Side-chain swaps in a minibinder against thioredoxin

The target was thioredoxin from Porphyromonas circumdentaria.

Target sequence: MGLLLTGSVLQVSCQNKSKNSKEAVSNQEDVSYIKEIDAAFMKEHIFDYEKNPTQFVYKGNKPAVIDFYANWCGPCRQLAPKLERVINSYNGEIILYKVNVDNNRELAARFAVESIPMVLFIPIGDTPYQTMGNLPEATIKEYIEKILPKKN

Starting binder sequence: QKEYDEEDIIKEIKEYAKQVFEYIKNDFSLIVPPDDDGVYYINVREDDDGELEVKFYSPDDEEIDEEEIEEKDLKKLEKFLEKLLKKKKKK

In silico complex, binder last:
Amino acid sequence: MGLLLTGSVLQVSCQNKSKNSKEAVSNQEDVSYIKEIDAAFMKEHIFDYEKNPTQFVYKGNKPAVIDFYANWCGPCRQLAPKLERVINSYNGEIILYKVNVDNNRELAARFAVESIPMVLFIPIGDTPYQTMGNLPEATIKEYIEKILPKKN
Amino acid sequence: QKEYDEEDIIKEIKEYAKQVFEYIKNDFSLIVPPDDDGVYYINVREDDDGELEVKFYSPDDEEIDEEEIEEKDLKKLEKFLEKLLKKKKKK
Repeated sequence: MGLLLTGSVLQVSCQNKSKNSKEAVSNQEDVSYIKEIDAAFMKEHIFDYEKNPTQFVYKGNKPAVIDFYANWCGPCRQLAPKLERVINSYNGEIILYKVNVDNNRELAARFAVESIPMVLFIPIGDTPYQTMGNLPEATIKEYIEKILPKKN
Repeated sequence: QKEYDEEDIIKEIKEYAKQVFEYIKNDFSLIVPPDDDGVYYINVREDDDGELEVKFYSPDDEEIDEEEIEEKDLKKLEKFLEKLLKKKKKK
């Protein structure tokens, strides 16, 4: 199990690119901060584990959180709304990526996911934090504050 | 030659799960690799009395009565948990 190191960043938040009635769809902004992903997305936008098999090199330009879960996992279902609420409260400063381990066995193996929920808190330019289990909301906030860029 | 006492293996499994809980400190599920052995995942939660509840599930998301788990699957579960604990205890 490797602790991870960070690098460049990609942001996929979809703020106001459409010429349509974008202002009426604030729910899409919340969905943009929370994304269900697969292996292709991981390699392209977050971390190319094939190019960097021994070291996490983060490709994103904002702090991120990865939630490894399964639909059958009771503790995962209890964690998800807490995590999503906290992420949404940061208004796009942090992206939450969700990985369903049943649909993404390669990713689960690459990250050595054995207990779920497993959550990675990814700062820019530093080692990610790894947690396991249904975290209390206060703990989620504590880790998020650790991965936010310093205001200065 | 005495057959393995399945109750003793189940006790070992639960003891290992308790030790994993001491590291994780939160309710969790364990994914049992691979999913061809009848038990696919294990839920570990702390009940209202502070006792650990360990439940076993099939790939069809159905709870398996622990007394009905085949001995070969029990041995695989025990080995899986033992290996997981060794990883947690290393540095």

All structures and binding effects described here were predicted by computation, and none was measured.

1. The first candidate made two swaps, S to T at position 29 and I to Y at position 31. In the binder's first strand, S29 lay against target W72, while I31, in the following loop, touched target W72, V101 and I116. In the computational screen, the pair was predicted to strengthen binding greatly, and this became the working design. Both positions kept their backbone hydrogen bonds, to target I116 and E114 respectively. T29 added packing against target I116, and Y31 left target W72 but gained A108, V113, E114 and S115. Binder P34 and N43 also reached target R105 and P75, respectively. The added methyl group and broad ring probably filled the interface better, though neither swap could be credited alone.

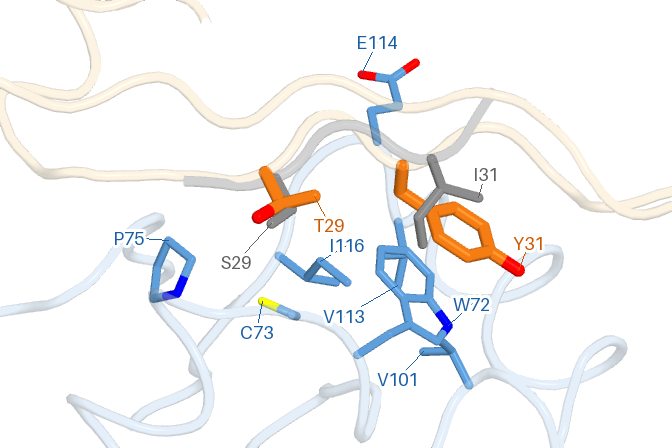
The swaps S to T at 29 and I to Y at 31, with old side chains gray, new ones orange, and target residues, including W72, V101 and I116, blue. Throughout, dashed lines are the polar contacts of just the one model drawn; the text goes by what most predictions agree on, which may be fewer bonds.

2. The next candidate swapped F to I at position 80, in the second helix, where F80 had no stable contact with the target. For this variant, the predicted strength of binding shrank sharply. I80 reached target E114 and binder Y31 touched target W72, but binder N43 and K88 lost target P75 and M132, respectively. The aromatic ring may have supported the binder's own packing in a way that a smaller, branched side chain could not.

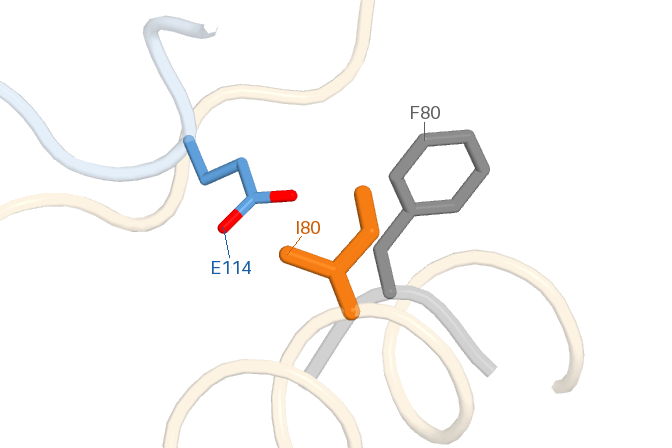
F to I at position 80, with target E114.

3. Two strand residues changed together, L to E at position 30 and Y to W at position 41. L30 had grazed target E114 and S115, and Y41 had rested on target W72. In predicted binding, this candidate fell far short of the working design. It could not be placed reliably on the target. A new negative charge near target E114 or a bulkier ring against W72 could have been responsible.

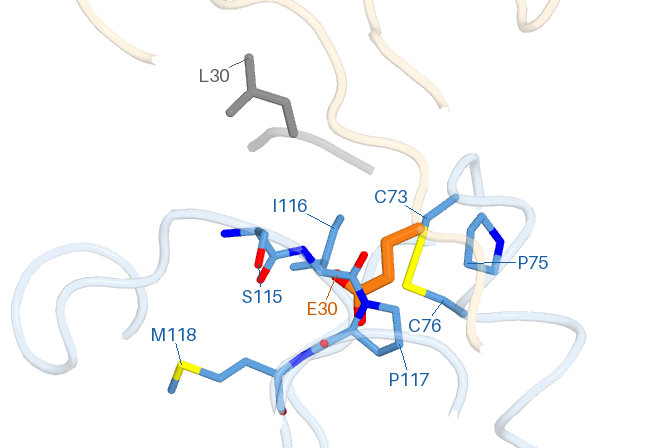
L to E at position 30, overlaid on the earlier design's pose, with target residues including S115 and I116.

4. This candidate combined F to W at position 28 with K to R at position 87. Strand residue F28 had brushed target P75, S115, I116 and G133, while helical K87 had formed a salt bridge with target E114. Once the swaps were made, the binder was expected to grip far more loosely than the working design. W28 made the same light contacts, and R87 kept the salt bridge and added a hydrogen bond to the backbone of target A112. Binder N26 lost target L135, but the contacts did not account for so large a decline.

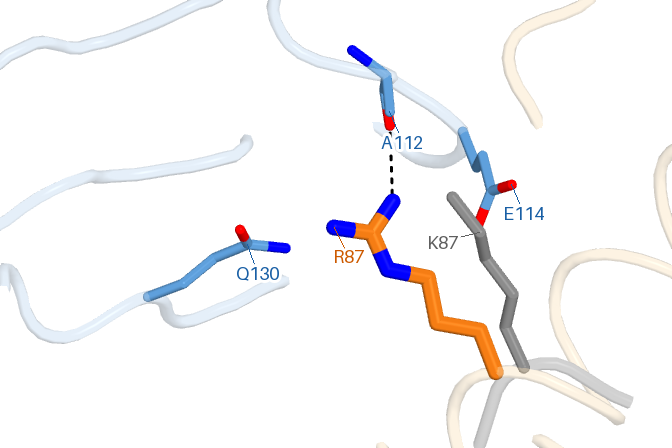
K to R at position 87, with target A112, E114 and Q130.

5. The swap D to N at position 27 altered a loop residue that lay against target P75 and shared a backbone hydrogen bond with target N134. It was of interest because it impaired predicted binding. N27 kept both interactions, although binder N43 lost target P75. Since the two side chains are similar in shape, the negative charge may have mattered, perhaps in steadying the loop.

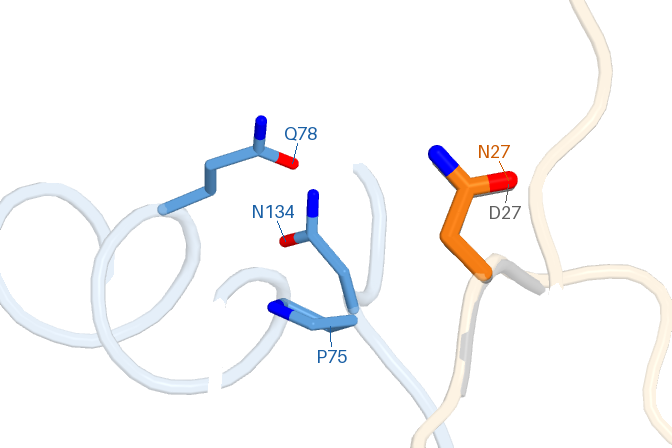
D to N at position 27, with target P75, Q78 and N134.

6. Next came I to K at position 24 and Y to F at position 41. I24, in the first helix, had leaned on target M132, and Y41 on target W72. The screen predicted that the pair would weaken binding greatly. No dependable bound arrangement emerged. A charged lysine plausibly suited the nonpolar methionine poorly, but the loss of the tyrosine hydroxyl could also have contributed.

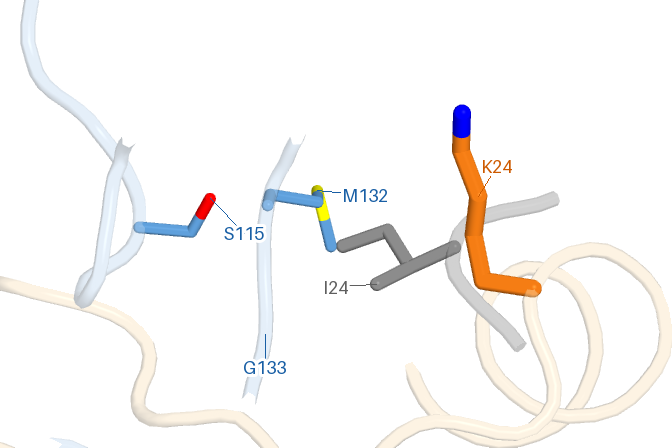
I to K at position 24, with target S115, M132 and G133.

7. The swap P to R at position 33 replaced a loop residue with no lasting target contact. For this candidate, the computed strength of binding fell. R33 found no steady partner either. Binder L30 gained target S115, while binder Y31 gained target W72 but lost its packing against A108, V113 and E114. The rigid proline had probably helped the loop hold Y31 in place.

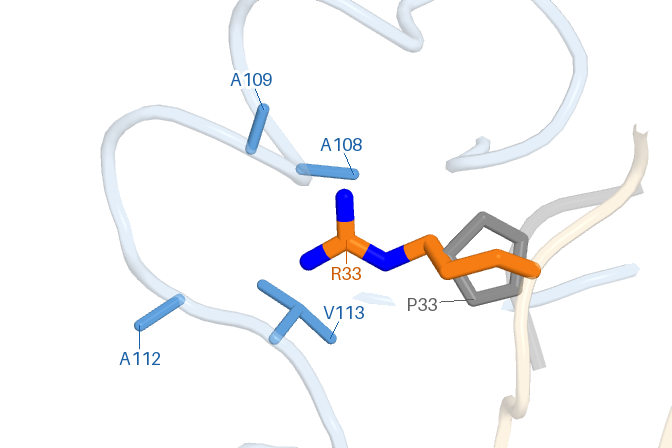
P to R at position 33, with target A108, A109, A112 and V113.

8. Another candidate swapped T to H at position 29, where threonine had nestled against target W72 and I116 and hydrogen-bonded to I116 backbone to backbone. This binder was predicted to underperform the working design by a wide margin. Its position on the target was uncertain. A site that accepted serine and threonine may have been too cramped for a histidine ring.

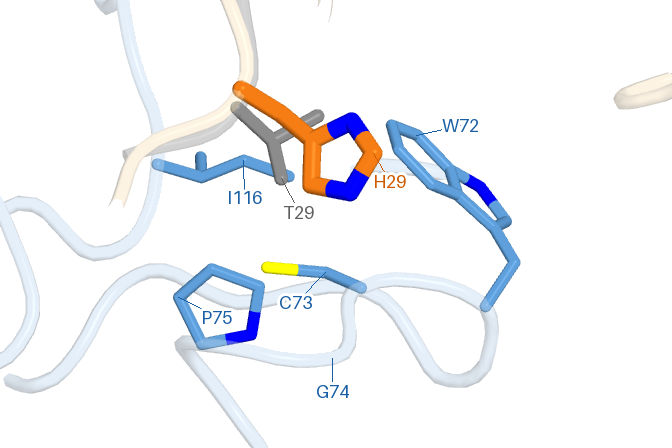
T to H at position 29, with target residues including W72, P75 and I116.

9. Two aromatic residues were replaced, F to H at position 28 and Y to A at position 41. F28 had skimmed target P75, S115, I116 and G133, and Y41 had contacted target W72. With both swaps made, the modelled grip was much looser than that of the working design. The complex was too uncertain for contacts to be assigned. Removing the ring beside target W72 was one plausible cause, and making position 28 more polar was another.

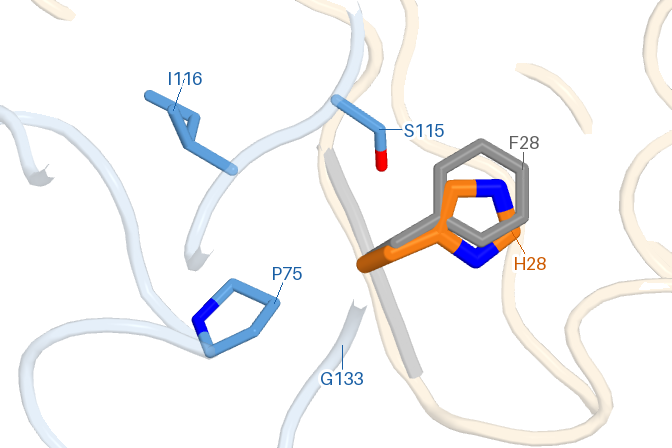
F to H at position 28, with target P75, S115, I116 and G133.

10. The swap Y to E at position 31 replaced the ring that had spread across target V101, A108 and V113 through I116. It merited attention because it severely impaired predicted binding. No reliable binding mode was found. This largely nonpolar patch had accommodated isoleucine and tyrosine, whereas glutamate would probably have been costly to bury there and repelled by target E114.

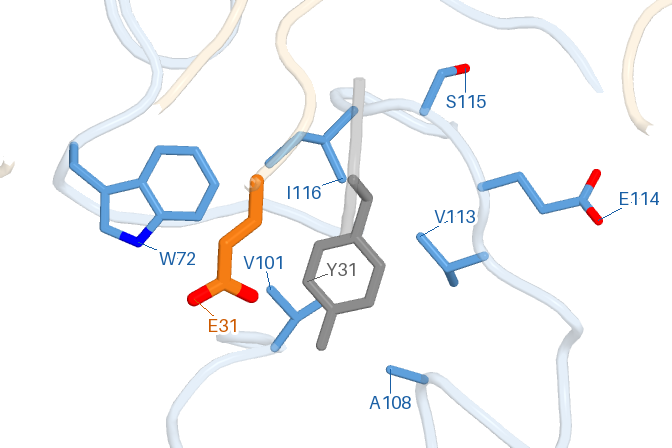
Y to E at position 31, overlaid on the earlier design's pose, with target residues including V101, E114 and I116.

11. This candidate swapped D to G at position 61, a loop site that had pressed against target W72. In the screen, the swap was predicted to weaken binding greatly. G61 only grazed the tryptophan, and binder T29, Y31 and K88 lost packing against target I116, S115 and M132, respectively. Removing the side chain and loosening the loop may have shifted how the whole binder sat.

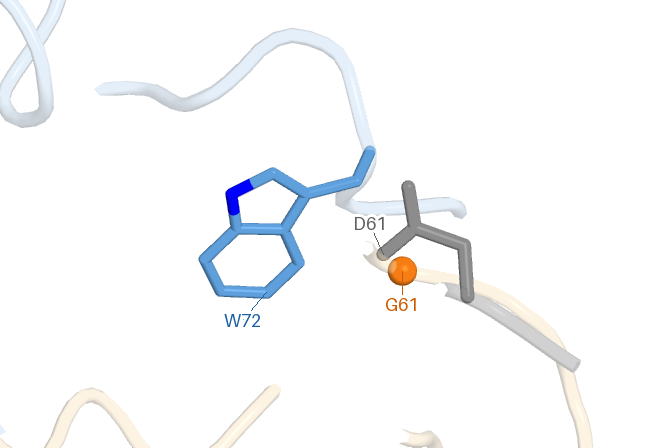
D to G at position 61, with target W72.

12. The swaps N to P at position 26 and Y to F at position 31 came together. Loop residue N26 had hydrogen-bonded to the backbone of target M132 and touched G133, N134 and L135, while Y31 had covered the patch around target V113. For this variant, predicted binding strength dropped steeply. It had no well-defined placement on the target. Proline cannot donate a hydrogen bond and may have distorted the loop, but its effect could not be separated from that of the missing hydroxyl at position 31.

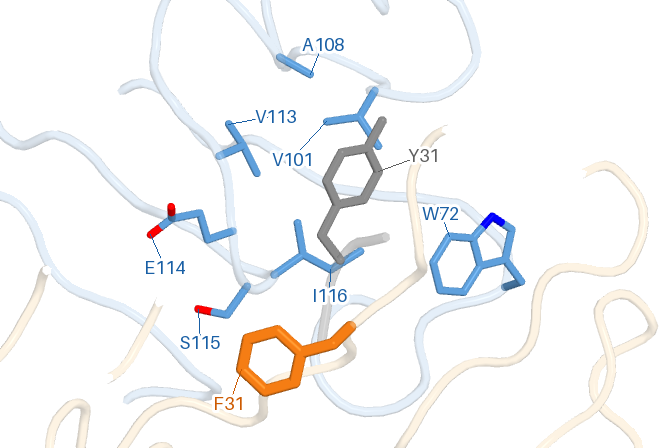
Y to F at position 31, overlaid on the earlier design's pose, with target residues including V101, A108 and V113.

13. The swap K to Q at position 91 changed the binder's C-terminal residue, which had no persistent target contact. This candidate outperformed the working design in predicted binding and replaced it, carrying T29, Y31 and Q91 forward. Q91 made no stable contact either, so the contacts did not explain the gain. Removing a positive charge from the lysine-rich tail may have helped indirectly.

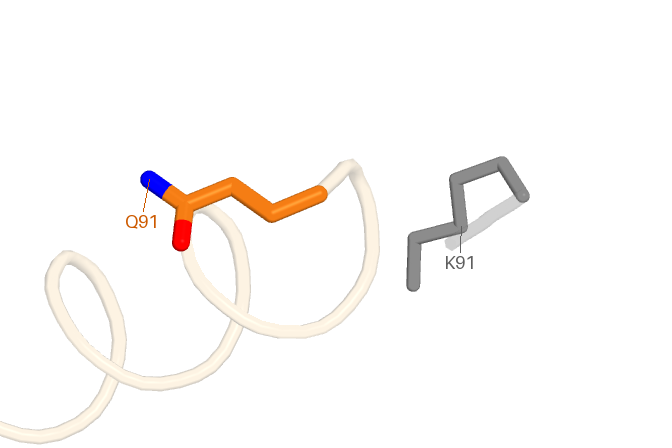
K to Q at position 91, with the K91 binder overlaid on the candidate's pose and no target residue near enough to draw.

14. Another pair followed, V to I at position 20 in the first helix and V to A at position 32 in a loop. Neither valine had touched the target consistently. Once these swaps were made, the binder was expected to hold on far more loosely than the working design. No trustworthy complex was obtained. Either change in size might have disturbed the binder's internal packing.

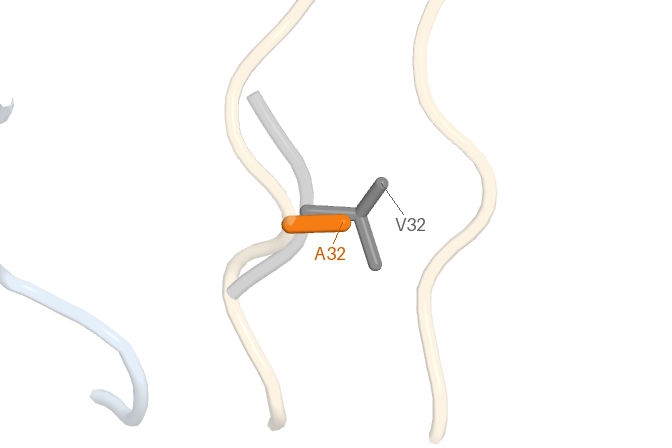
V to A at position 32, with no target residue near enough to draw.

15. The swap P to F at position 34 replaced a loop proline that had rested against target R105. It was notable because it greatly impaired computed binding. The candidate could not be positioned with confidence. The large ring may not have fitted, or the loop may have needed proline's stiffness.

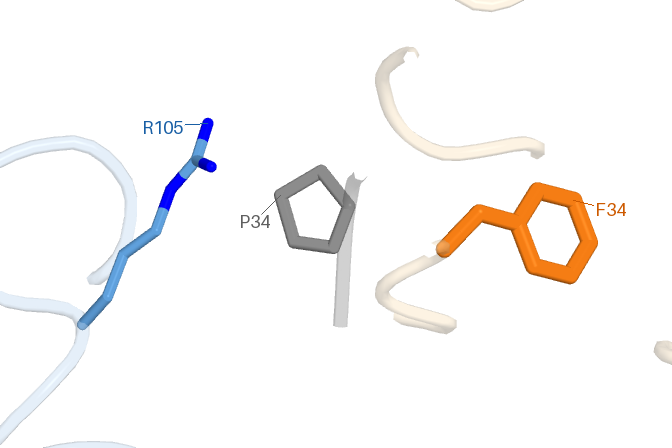
P to F at position 34, overlaid on the earlier design's pose, with target R105.

The best design overall was candidate 13, which carried S to T at position 29, I to Y at position 31 and K to Q at position 91. It was predicted to bind far better than the starting binder, with a confidently modelled interface.

Final binder sequence: QKEYDEEDIIKEIKEYAKQVFEYIKNDFTLYVPPDDDGVYYINVREDDDGELEVKFYSPDDEEIDEEEIEEKDLKKLEKFLEKLLKKKKKQ

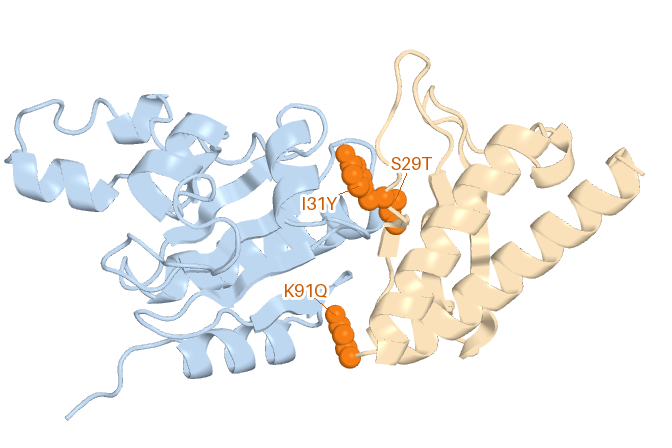
The whole final complex, with the target pale blue, the binder pale orange, and the changed side chains T29, Y31 and Q91 as orange spheres.

The predictions favored a binder whose backbone at positions 27, 29 and 31 hydrogen-bonded to target N134, I116 and E114, respectively. Along this segment they preferred aspartate over asparagine at 27, and a compact threonine at 29 together with a broad tyrosine at 31. In the favored design, binder Y41 and D61 joined T29 against target W72, and binder I24, L84 and K88 offered aliphatic surface to target M132. Binder N26 supplied a hydrogen bond to that methionine's backbone, and binder K87 a positive charge for target E114. Away from the interface, neutral glutamine was preferred to lysine at position 91.

The predictions disfavored a bulky histidine at binder position 29, an acid at 31, glycine at 61, isoleucine in place of F80, and the larger residues tried in place of P33 and P34. They also suggested keeping Y41, though less firmly, since it was only ever changed alongside another residue.